# Designing a minibinder against a PqqD family protein

A phenylalanine on a β-strand sits in the middle of this site, with a hairpin to one side and a hydrophobic patch between helices to the other. The target is a PqqD family protein from Methylocystis echinoides, and the binder has 65 residues. All structures and binding effects here come from computation, with nothing measured.

Target: MQPDCKRVYKRVEGVEFNETHDGMLVYDETGEKVHFVNLTASAILELCDGETDVEDMTNIMQEAFDLPAPPVEEVNECVTVLLSQGLIRVCGQS

Starting binder: SRKEKLKEIVLAIQEAFLNLKKMGVIIVELTIEELELFLEIYIELFPEEEEEMKEVYKRIKEKAQ

That phenylalanine is the target's Phe36. The binder lays a strand beside it, pairing backbones with target Val34, Phe36 and Asn38. The loop before this strand reaches the helical patch, while the binder's last helix lies across the hairpin. The starting design is our first baseline.

## 1. Ile60Asn

Ile60Asn is predicted to be harmful. The isoleucine, in the binder's last helix, rests against target Tyr27 and Val34, whereas the mutant yields no reliable docked arrangement. A polar amide is probably a poor cover for this hydrophobic surface.

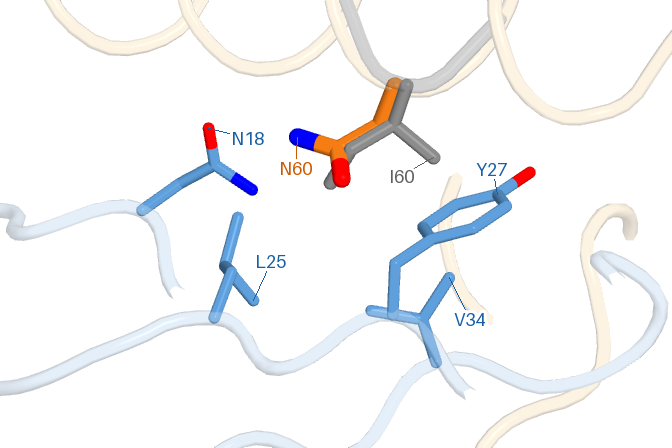
Ile60Asn near target Leu25, Tyr27 and Val34, with the old side chain gray, the new one orange and target residues blue. Here and below, any dashes link polar atoms that lie close in one sampled model; the text goes by what most predictions agree on, which may be fewer bonds.

## 2. Met53Leu

Met53Leu scores above the baseline and is carried forward. In the last helix, methionine leans on target Thr20; leucine only grazes Thr20 and Leu25. Nearby, binder Tyr42 gains hydrogen bonds to target Thr20 and the Asp22 backbone, so the benefit may be indirect, with leucine helping its neighbours settle.

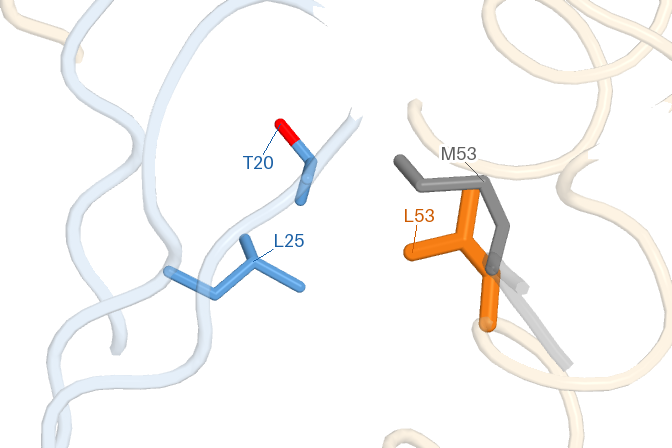
Met53Leu beside target Thr20 and Leu25.

## 3. Thr31Asp and Tyr42Trp

Together, Thr31Asp and Tyr42Trp are predicted to be harmless but no improvement, and neither is kept. Loop position 31 skims target Glu32 and Lys33 with either side chain. In the second helix, tryptophan gives up the tyrosine's hydrogen bonds but keeps contact with target Phe36 and lies against Asp22, perhaps an even trade.

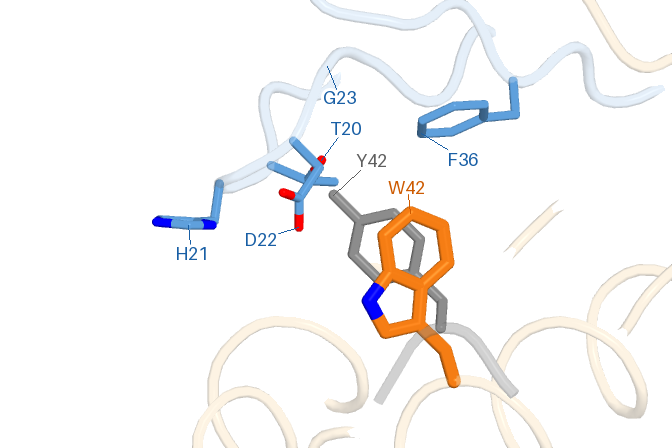
Tyr42Trp among target Thr20, His21, Asp22 and Phe36.

## 4. Ile13Thr and Ile32Phe

The mutant combining Ile13Thr and Ile32Phe scores about level with the baseline, which stands. Threonine in the first helix still meets target Phe36. Phenylalanine in the second turns a glancing contact into packing against target Tyr27, Glu32 and Val34, but binder Tyr42 loses hydrogen bonds. Gains and losses may cancel.

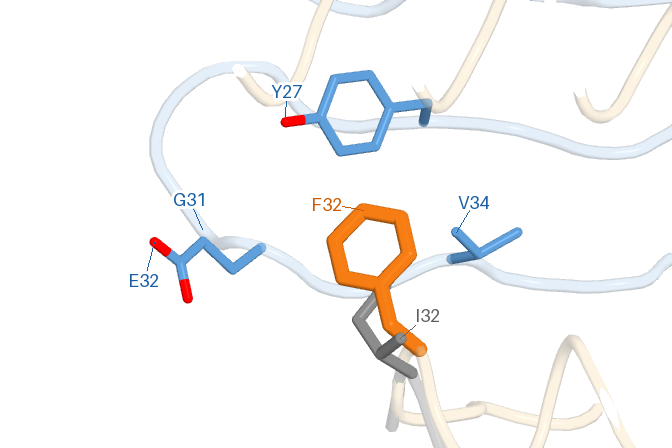
Ile32Phe near target Tyr27, Glu32 and Val34.

## 5. Met23Phe

Met23Phe is expected to leave affinity about unchanged and is not adopted. This loop methionine occupies a largely hydrophobic pocket formed by target Thr40, Met61, Leu67, Pro71 and Glu74. The ring keeps those partners and adds Phe65, with no evident payoff.

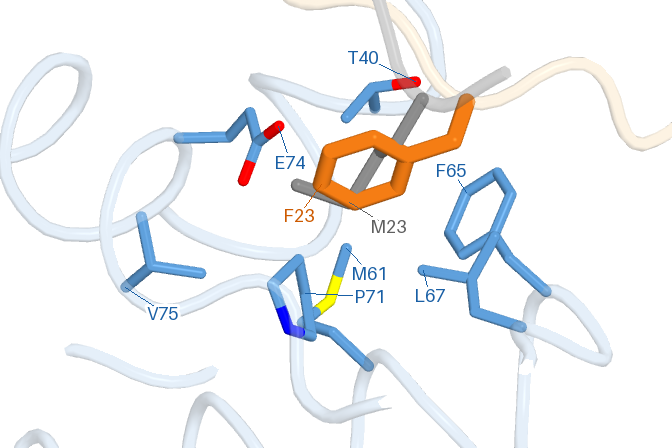
Met23Phe in the target pocket around Met61, Phe65, Leu67 and Pro71.

## 6. Val25Pro and Glu49His

Val25Pro with Glu49His is predicted to be helpful, and the pair enters the baseline. Just before the binder's strand, proline keeps valine's contacts with target Thr40 and Cys78 and adds Ala41, while binder Leu20 now reaches target Leu39 and Phe65. In another loop, histidine hydrogen-bonds to target His21, whose backbone the glutamate had bonded.

Proline may stiffen its loop, and histidine removes a negative charge near target Asp22. We cannot separate their contributions.

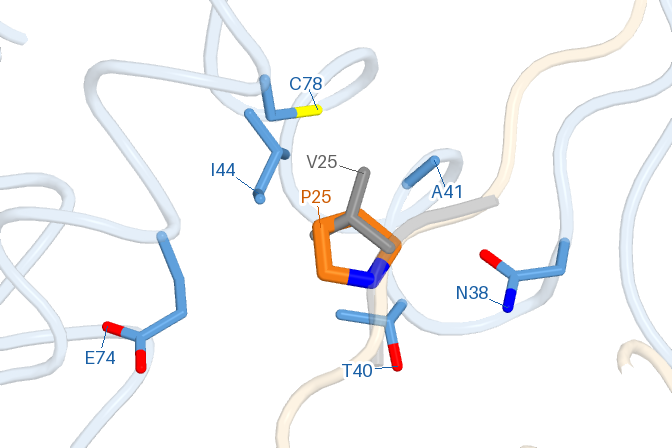
Val25Pro beside target Thr40, Ala41 and Cys78.

## 7. Leu53Tyr

Leu53Tyr scores far below the baseline. Tyrosine keeps leucine's contact with target Thr20, hydrogen-bonds to it and reaches Leu25. Elsewhere, though, binder Phe17 leaves target His21 and Leu39, and binder Lys21 loses its salt bridge to target Asp66. The ring is probably too bulky here, gaining local contacts at the expense of the wider fit.

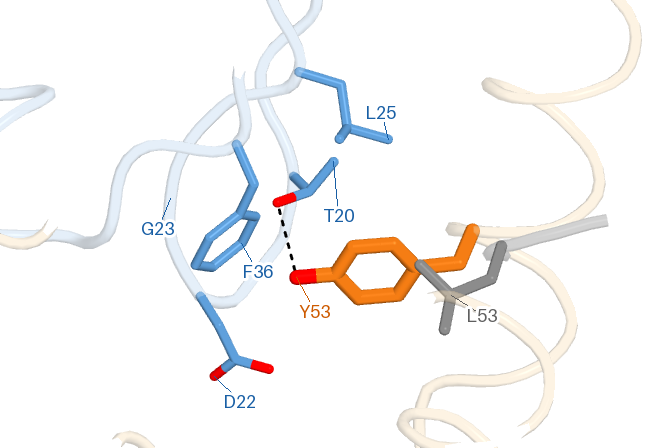
Leu53Tyr near target Thr20, Leu25 and Phe36.

## 8. Gly24Ala and Ile26Leu

Making both Gly24Ala and Ile26Leu is expected to reduce affinity. The two positions, at the entrance to the binder's strand, keep their backbone hydrogen bonds to target Asn38, but binder Leu20 slips off target Leu39 and Phe65. The turn may need glycine's freedom, or the strand a β-branched residue; either edit could be responsible.

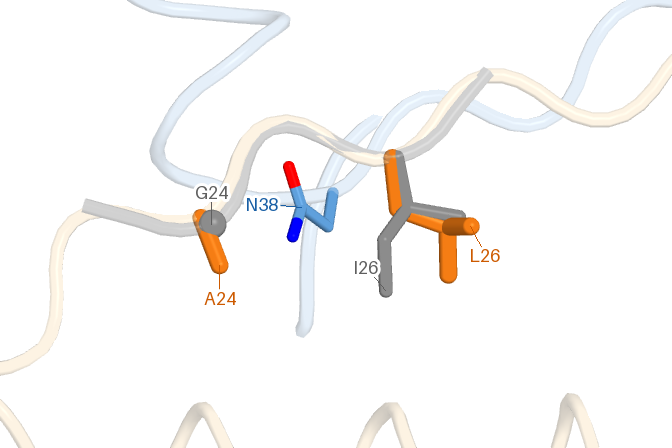
Gly24Ala and Ile26Leu beside target Asn38.

## 9. Lys63Arg

Lys63Arg is expected to enhance affinity and joins the baseline. Near the end of the last helix, lysine lies against target Tyr27 and forms a salt bridge with Glu16. Arginine does the same and also bridges to target Glu29, plausibly because its broad guanidinium group can serve both carboxylates.

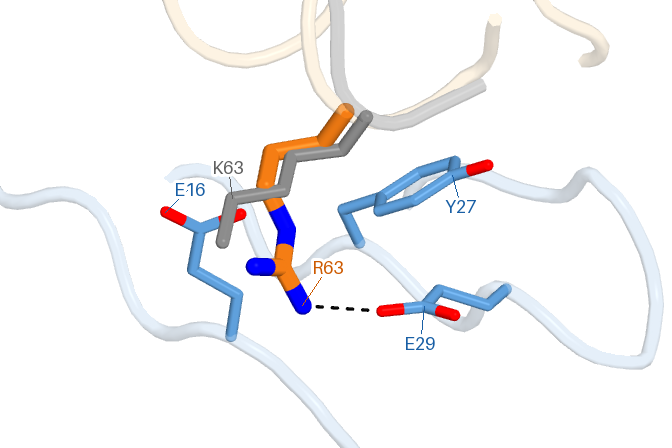
Lys63Arg with target Glu16, Tyr27 and Glu29.

## 10. Met23Phe and Arg63Lys

Met23Phe combined with Arg63Lys is predicted to be very harmful. Phenylalanine retains the pocket contacts and adds target Val75, but binder Leu20 loses target Leu39 and Phe65, and binder Lys21 loses target Leu67. Lysine at 63 gives up the bridge to target Glu29. Both ends of the interface thus shed contacts.

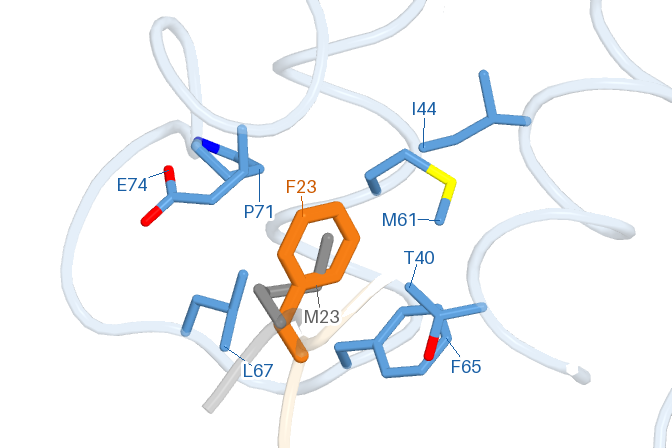
Met23Phe among target Thr40, Met61, Phe65, Leu67 and Pro71.

## 11. Met23Phe

On its own, Met23Phe now scores below the baseline. The ring meets the same pocket residues as methionine, yet binder Leu20 and Lys21 lose the same contacts as in the previous mutant. Phenylalanine was tolerated earlier, so perhaps the loop containing Pro25 has less room to adjust. The milder drop with Arg63 retained also supports arginine's value.

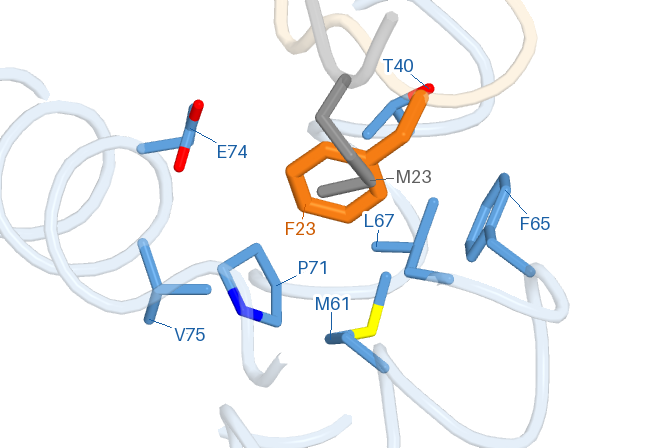
Met23Phe near target Met61, Phe65, Pro71 and Val75.

## 12. Tyr42Met

Tyr42Met is predicted to be harmful. The binder's tyrosine touches target His21 and hydrogen-bonds to Asp22; methionine lies against Asp22 and Phe36 without that bond. Since tryptophan also lacked it and was tolerated alongside Thr31Asp, aromatic bulk may matter as much as the hydroxyl.

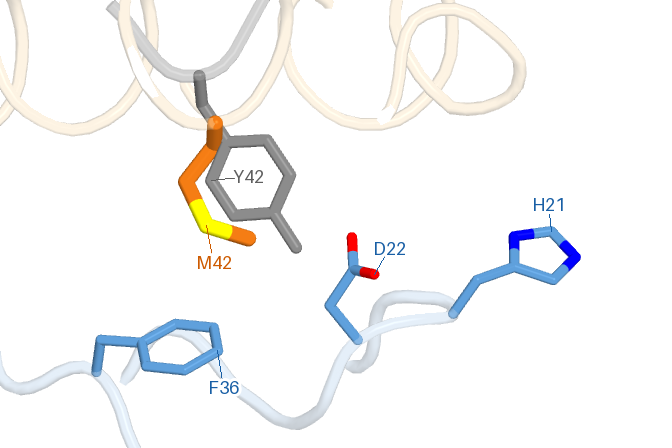
Tyr42Met near target His21, Asp22 and Phe36.

## 13. Glu52Thr

Glu52Thr is expected to reduce affinity. From the last helix, glutamate lies along target Thr20 and His21, hydrogen-bonding to the histidine's side chain and backbone. Threonine keeps only the Thr20 contact and seems too short to hold this loop as fully.

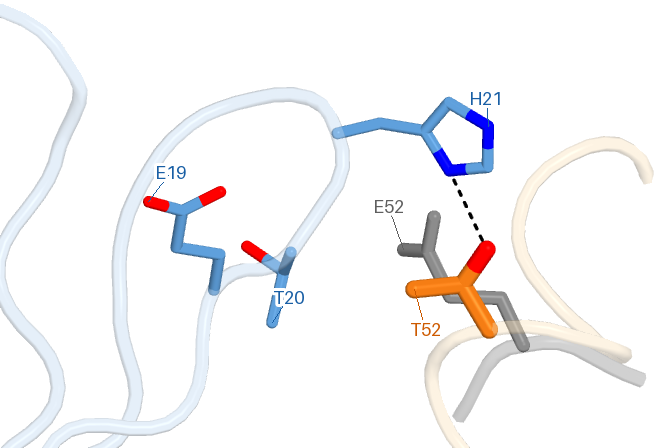
Glu52Thr beside target Glu19, Thr20 and His21.

## 14. Ile32Leu

Ile32Leu is predicted to be harmless, with no gain, so isoleucine stays. Leucine loses the contact with target Tyr27 and merely brushes Val34. The rest of the interface is undisturbed, suggesting that this peripheral position contributes little.

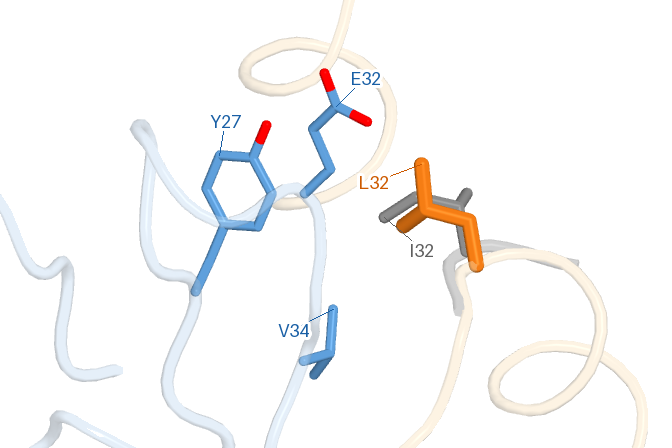
Ile32Leu near target Tyr27, Glu32 and Val34.

## 15. Leu35Arg

With Leu35Arg, the design scores far below the baseline. This leucine in the second helix covers target Leu25 and Val34. Arginine instead hydrogen-bonds to target Tyr27, the binder shifts, and its first helix loses contacts with target Phe36, Asp22 and Leu39. A long, charged side chain probably cannot be buried on this hydrophobic face.

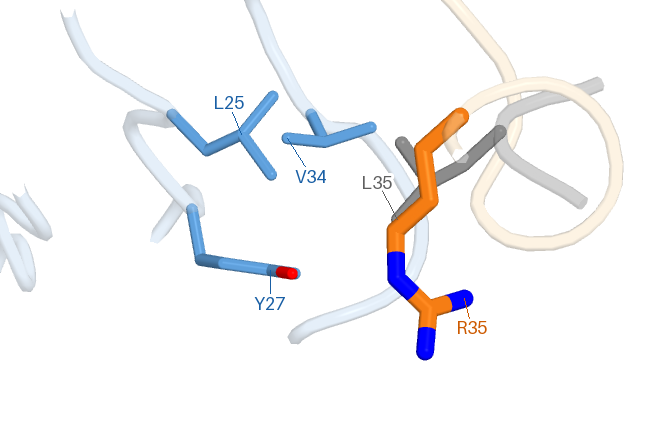
Leu35Arg near target Leu25, Tyr27 and Val34.

## 16. Ile32Leu and Glu52Thr

Pairing Ile32Leu with Glu52Thr is predicted to be harmful. Leucine again makes only faint contact. Threonine hydrogen-bonds to target His21 this time, but glutamate's backbone bond and Thr20 contact are gone, and binder His49 loses its own bond to His21. Judging by the single mutants, Glu52Thr is the likely cause.

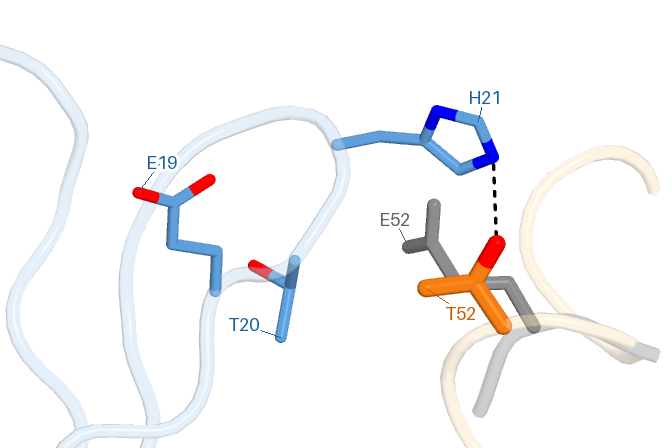
Glu52Thr with target Glu19, Thr20 and His21.

## 17. Glu52Gly

Glu52Gly is expected to reduce affinity sharply. Glycine keeps no lasting contact with the target, so this position's hold on Thr20 and His21 disappears. It may also loosen the binder's helix, which would help explain a larger drop than with threonine.

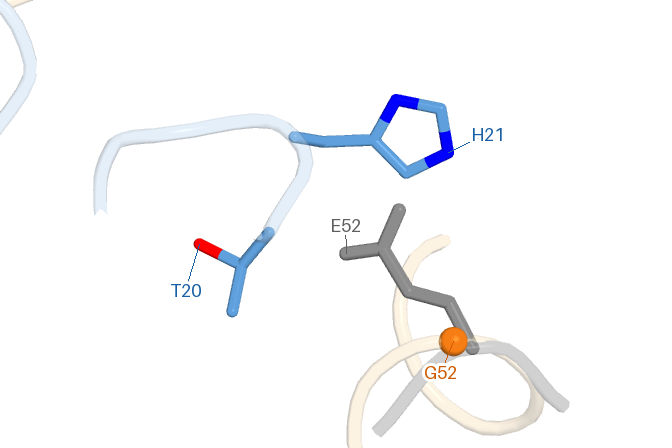
Glu52Gly beside target Thr20 and His21.

## What this target wants

The best design carries Val25Pro, Glu49His, Met53Leu and Lys63Arg. It scores far above the start, and its interface is predicted with confidence.

Final binder: SRKEKLKEIVLAIQEAFLNLKKMGPIIVELTIEELELFLEIYIELFPEHEEELKEVYKRIKERAQ

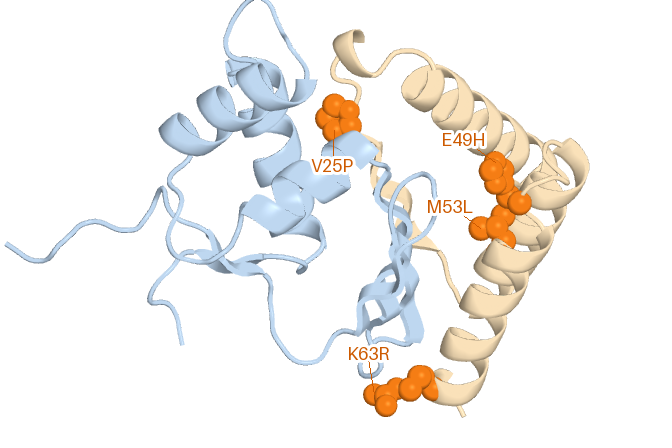
The final complex, with the target pale blue, the binder pale orange and side chains that differ from the start as orange spheres.

The predicted interface is built on binder residues 26 to 30 pairing with the target strand around Phe36, which binder Ile13 and Phe38 cover. At the helical patch, the predictions favor flexible Met23 in the pocket, followed by Gly24, Pro25 and Ile26, although those three were never tested singly.

Over the target's Leu25, Tyr27 and Val34, they favor aliphatic side chains at binder positions 35 and 60, while position 32 is permissive. Around target Thr20, His21 and Asp22, they favor Glu52, a compact Leu53 and an aromatic residue at 42, with His49 supported only in company with Pro25. Binder Arg63 suits the target's Glu16 and Glu29.

The predictions argue against polar or charged residues at binder positions 35 and 60, a short side chain at 52, and a bulky ring at 53 or, in the final loop, at 23. An added local contact can come at the cost of the fit elsewhere.